Designing a minibinder against a quinate/shikimate dehydrogenase domain protein

The target is a quinate/shikimate 5-dehydrogenase/glutamyl-tRNA reductase domain-containing protein from leotiomyceta: MENVQILGNDVIYDMLINLTKDEVITFQHIIEQTFEDFSVGGERQYQPNPSATSRPNGQRTLFRPFTSDSSVGAKFVVEPAPRPDGTKDPLHGILILADGQGNVTGVLGAEEVTGYRTSMNVMVPFSWRKHVDNIVIFGGGMQALWHTRLILTLRGSEVKTIAYINPVKDQIDGLIIKISKENEARWKSSCSFHFINTTSPDFQQQIEARLSDIDCVFCTTPSRKPLFPARYLTQQRSDGRHPLISAIGSWQSDMIKLDPSLLHHAITTDSGYNPASGEARGVVLVDDRDYALENSGEVVQSKIKAEDMVELGHIVALRKGRTQPLNEKHVEDTNRFISEGFVVYKSIGVSLTDLTAGNAILTLAQKKQHRL

Our starting minibinder has 72 residues: SEPIATLEAKGIKLDFYPGYAEVTYESGSKIELELENFAAFVFVVELSDLSDEEKKELIEQIREIVEKELSQ

The site comprises a helical stretch of the target from K169 to E184, a loop from K188 to C191, and a strand carrying S192 and F193. The binder's fourth strand pairs with that strand, while its first helix lies against the target's helix. Each variant is made from the best design so far, the parent sequence. All structures and outcomes here are a model's predictions, unverified by measurement.

1. True or false: I31F/E36D would outperform the starting sequence. True, by a wide predicted margin. On the binder's fourth strand, I31 touches target I176 and F193; F31 also reaches I177 and S180. Loop position 36 makes no lasting contact either way, so the likelier cause is the larger ring filling a mostly hydrophobic patch. Both swaps carry forward.

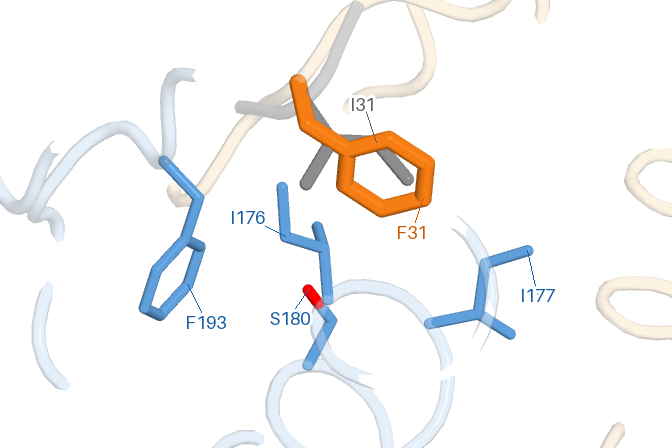
I31F beside target I176, I177, S180 and F193, with the old side chain gray, the new orange and target residues blue. In every panel, a dashed line is a polar contact in that particular model; the discussion ignores those that don't recur across predictions.

2. Does Y25F/F31P show enhanced affinity over the parent sequence? No, predicted affinity is greatly diminished, and the binder cannot be placed reliably. Y25, on the third strand, rests against target S180 and E184, and the swap removes its hydroxyl. Proline removes the F31 ring and may also distort the pairing strand.

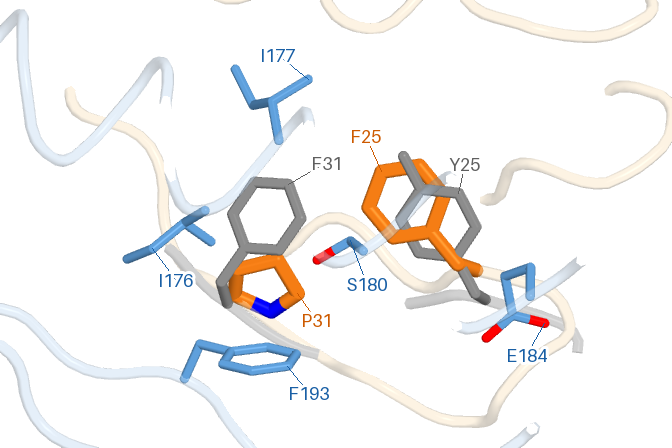
Y25F/F31P overlaid on the parent's pose, with target I176, I177, S180, E184 and F193.

3. Does S27Q/E34I reduce binding? Yes, sharply, the model predicts. In the parent, loop residue S27 hydrogen-bonds to target E184 and the S189 backbone, while strand residue E34 forms a salt bridge with target K169. Glutamine may be too long, and isoleucine has no charge, but there is no trustworthy pose to inspect.

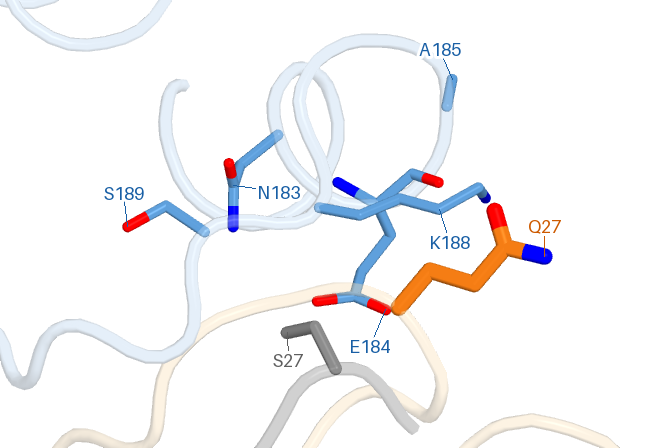
S27Q overlaid on the parent's pose, with target N183, E184, A185, K188 and S189.

4. Suppose we call S27A/L47H a better binder than the parent sequence. Do you agree? Disagree; it is predicted to bind far worse. A27 keeps the backbone bond to target E184 and contact with K188, but loses the hydroxyl's bonds to E184 and S189. On the first helix, H47 gives up leucine's packing against target I177 and K181. Either loss could matter.

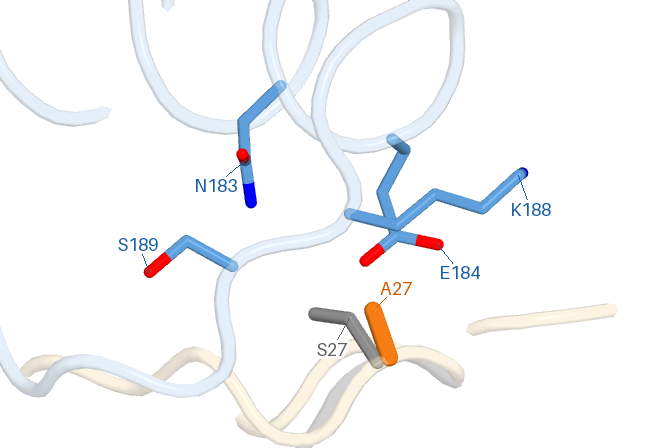
S27A with target N183, E184, K188 and S189.

5. With N37K/L47H, would the binder hold on more firmly? No, less firmly, by prediction. Loop residue N37 hydrogen-bonds to target D173; lysine loses that bond and grazes target K169, a like charge. H47 retains only packing against target K181, and the binder's E34 loses its salt bridge. Repulsion near K169 plausibly contributes.

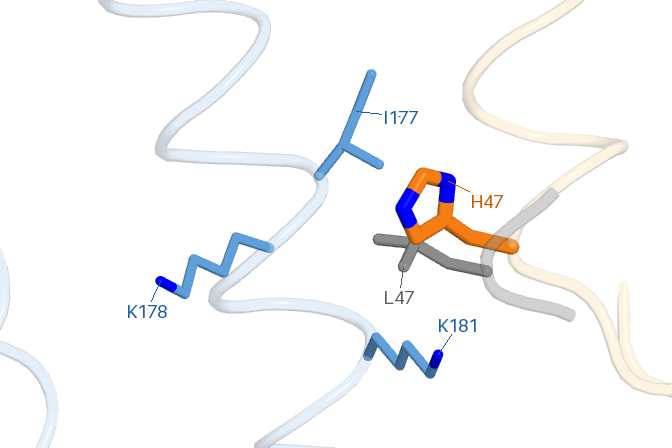
L47H with target I177, K178 and K181.

6. Does Y25L/N37H enhance affinity? No, computed affinity falls steeply, and no dependable complex emerges. Leucine removes the ring lying against target S180 and E184, while histidine may not reproduce asparagine's bond to target D173. We cannot separate the two effects.

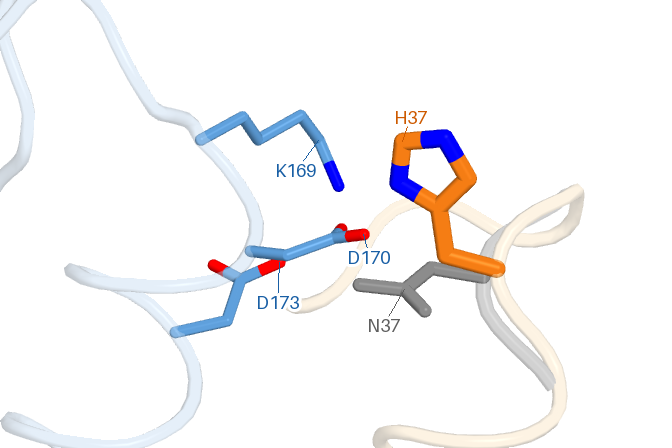
N37H overlaid on the parent's pose, with target K169, D170 and D173.

7. True or false: F31I/A40L would outperform the parent sequence. False; it is expected to underperform badly. Isoleucine withdraws the ring from the patch around target I176 and F193. A40, on the first helix, only skims target D173 and I177, and leucine might crowd them, though the variant's placement is too uncertain to tell.

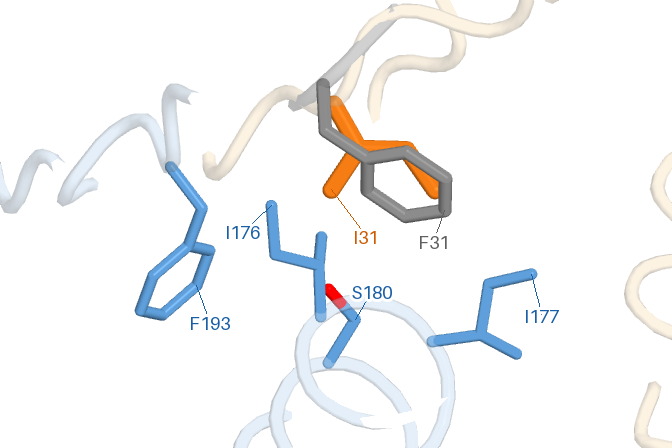
F31I with target I176, I177, S180 and F193.

8. Does E8K/F31I reduce binding? Yes, predicted binding drops greatly. Position 8, on the first strand, has no steady contact before or after. I31 keeps target I176 and F193 but loses I177 and S180, and the binder's K30, L33 and L47 also shed contacts. This points to the ring's value, although the charge reversal could contribute.

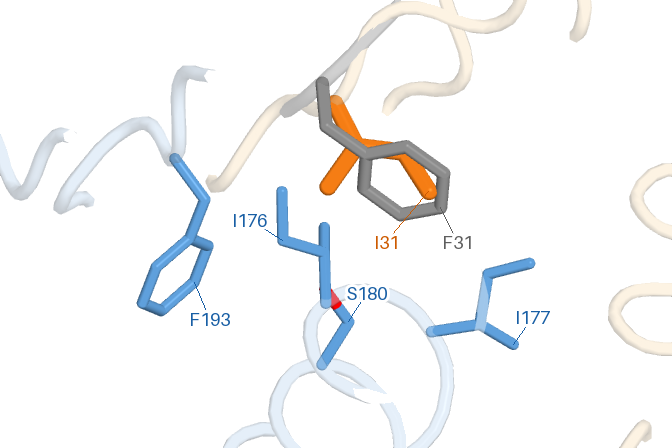
F31I among target I176, I177, S180 and F193.

9. Y25M/E32R is a better binder than the parent sequence: agree or disagree? Disagree; it binds worse in the model. M25 still meets target E184 but misses S180, suggesting that a flexible chain covers this surface less well than tyrosine. On the fourth strand, E32 only brushes target D173, and arginine finds no steady partner despite its complementary charge.

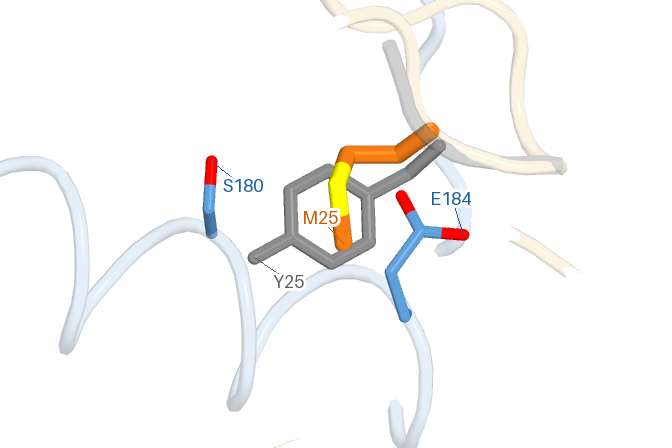
Y25M with target S180 and E184.

10. Given Y25L/A40I, would the binder grip more firmly? No, its predicted grip is far weaker, with no reliable pose. Again the tyrosine against target S180 and E184 disappears while position 40 grows beside target D173 and I177. Lost packing, crowding or both could be responsible.

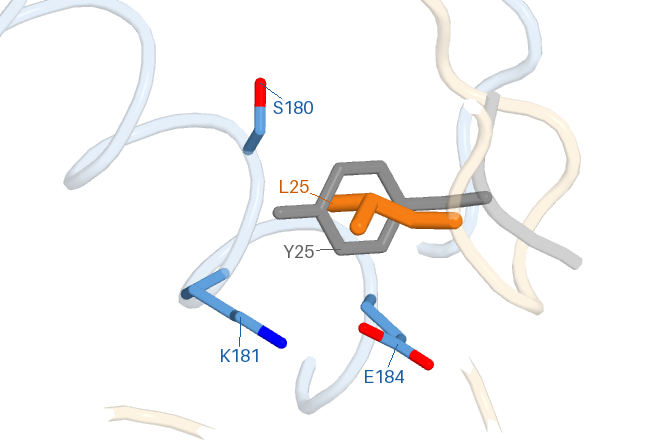
Y25L with target S180, K181 and E184.

11. True or false: F43L/Q61E would outperform the parent sequence. True, it is predicted to bind better. On the first helix, F43 touches target G174 and I177, whereas leucine keeps only I177. The binder's L47 also loses packing, and position 61, on the second helix, stays out of steady contact. The contacts do not explain this gain. Both swaps carry forward.

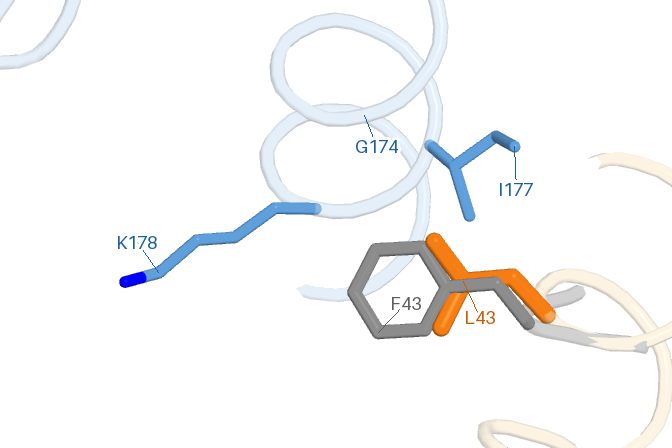
F43L with target G174, I177 and K178.

12. Does E26F/L47H show enhanced affinity? No, modelled affinity is diminished. Loop position 26 just grazes target E184 either way. H47 adds packing against target I177 and K181 to the existing backbone bond, but binder D49 loses its salt bridge to K181 and F31 loses target S180. These mixed changes leave the cause unclear.

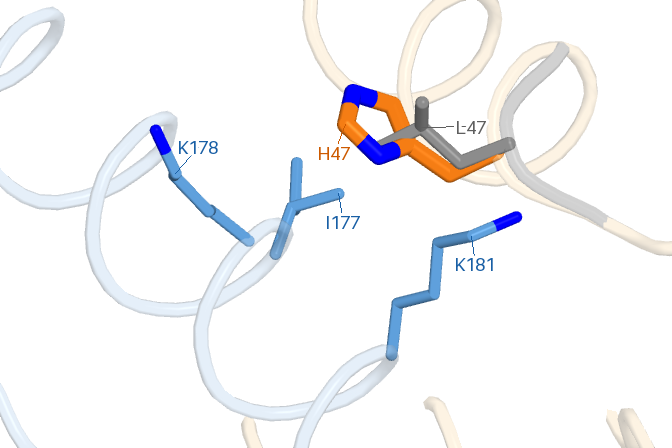
L47H beside target I177, K178 and K181.

13. Does N37S/L47N reduce binding? No, it increases predicted binding. S37 hydrogen-bonds to target K169 in place of D173, binder D36 gains a salt bridge to K169, and A40 settles against D173. N47 trades a backbone bond to target K181 for packing. The D49 bridge and F31's contact with S180 vanish here too, so the polar network around K169 may outweigh them. Both swaps carry forward.

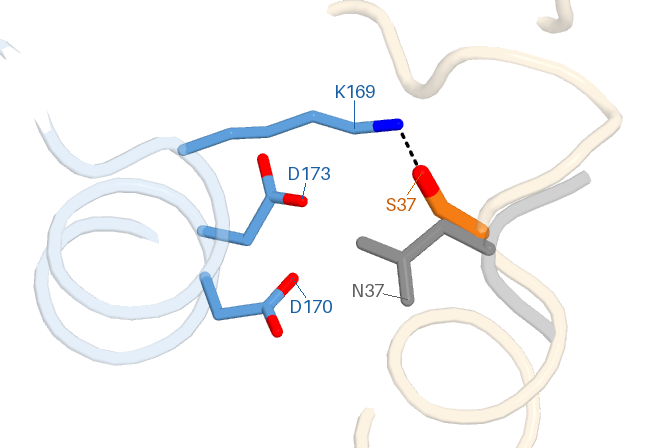
N37S with target K169, D170 and D173.

14. Would you agree that E26D/E34S binds better than the parent sequence? Disagree; it is computed to bind worse. D26 remains marginal at target E184. Short, neutral S34 loses glutamate's packing and salt bridge with target K169, and the bridge from binder D36 goes too. That lysine seems to favor acidic partners.

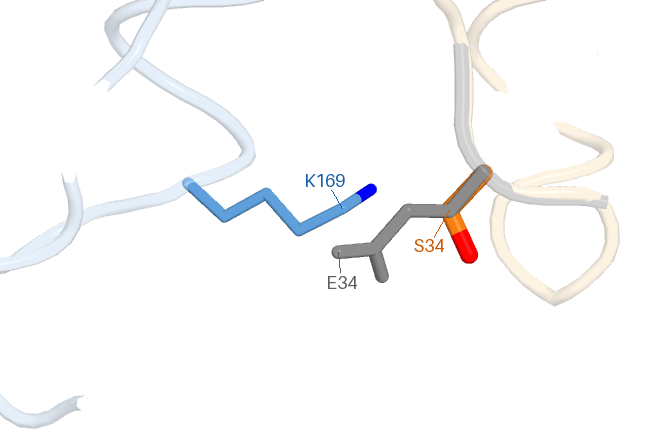
E34S with target K169.

15. With E26Q/S37T, would the binder hold on more firmly? No, about as firmly as before, the model suggests. Q26 stays at the fringe of target E184, and threonine's hydroxyl can maintain the bond to K169. Binder N47 gains contact with target I177 while D36 loses its bridge, perhaps an even trade. The parent sequence stays.

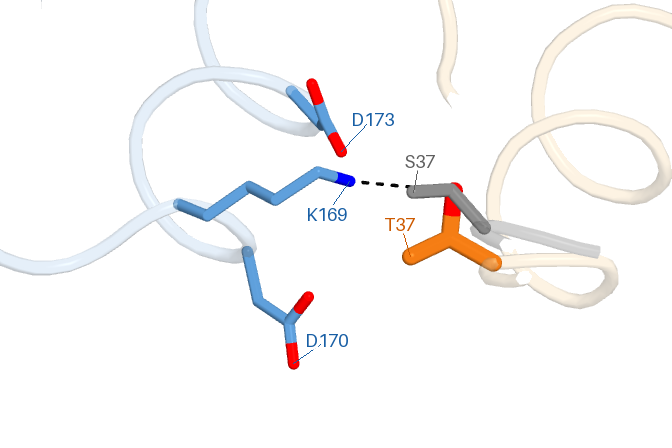
S37T with target K169, D170 and D173.

16. True or false: E26K/K30T would outperform the parent sequence. False; its predicted binding is far poorer. On the fourth strand, T30 keeps the backbone bonds to target C191 and F193 but loses lysine's contact with S192. K26 hardly meets target E184, though it reverses a charge. These small contact changes do not readily explain so large a drop.

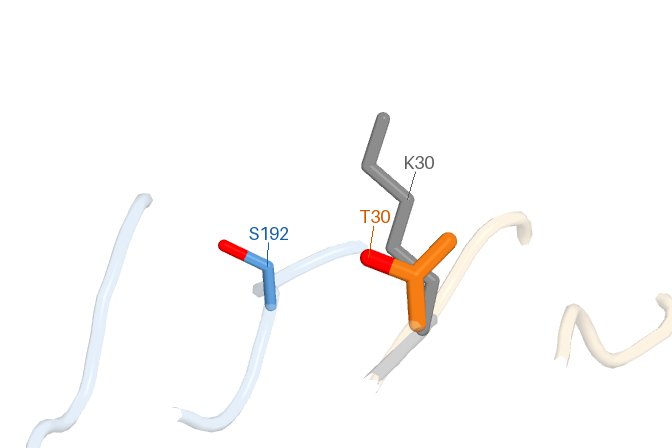
K30T with target S192.

The best design comes from variant 13 and carries I31F/E36D/N37S/F43L/L47N/Q61E. It has a confidently modelled interface and is predicted to bind far better than the start: SEPIATLEAKGIKLDFYPGYAEVTYESGSKFELELDSFAAFVLVVENSDLSDEEKKELIEEIREIVEKELSQ

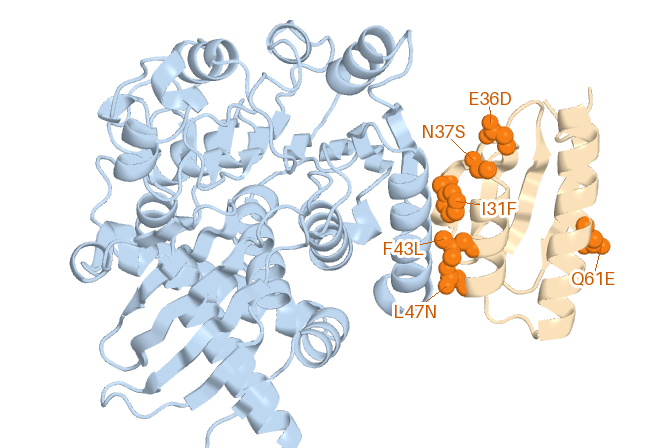
The final complex, with the target pale blue, the binder pale orange and side chains that differ from the start as orange spheres.

So what does this target want? Because the swaps come in pairs, single-position lessons are inferences. The predictions favor a binder strand paired through the K30 backbone with target C191 and F193, and an aromatic F31 against target I176, I177 and F193. They favor tyrosine at 25, over target S180 and E184, and a small hydroxyl side chain at 27, bonding to E184 and S189. Around target K169, they favor acidic residues at 34 and perhaps 36, with serine or threonine at 37. On the binder's helix, they favor a small A40, aliphatic L43 and V44 against target I177, and N47 beside target K181.

The predictions argue against replacing Y25, S27, F31 or E34, and less clearly K30. Bulky residues at 40, lysine or histidine at 37 and histidine at 47 are also best avoided, since they appear only in variants predicted to bind worse.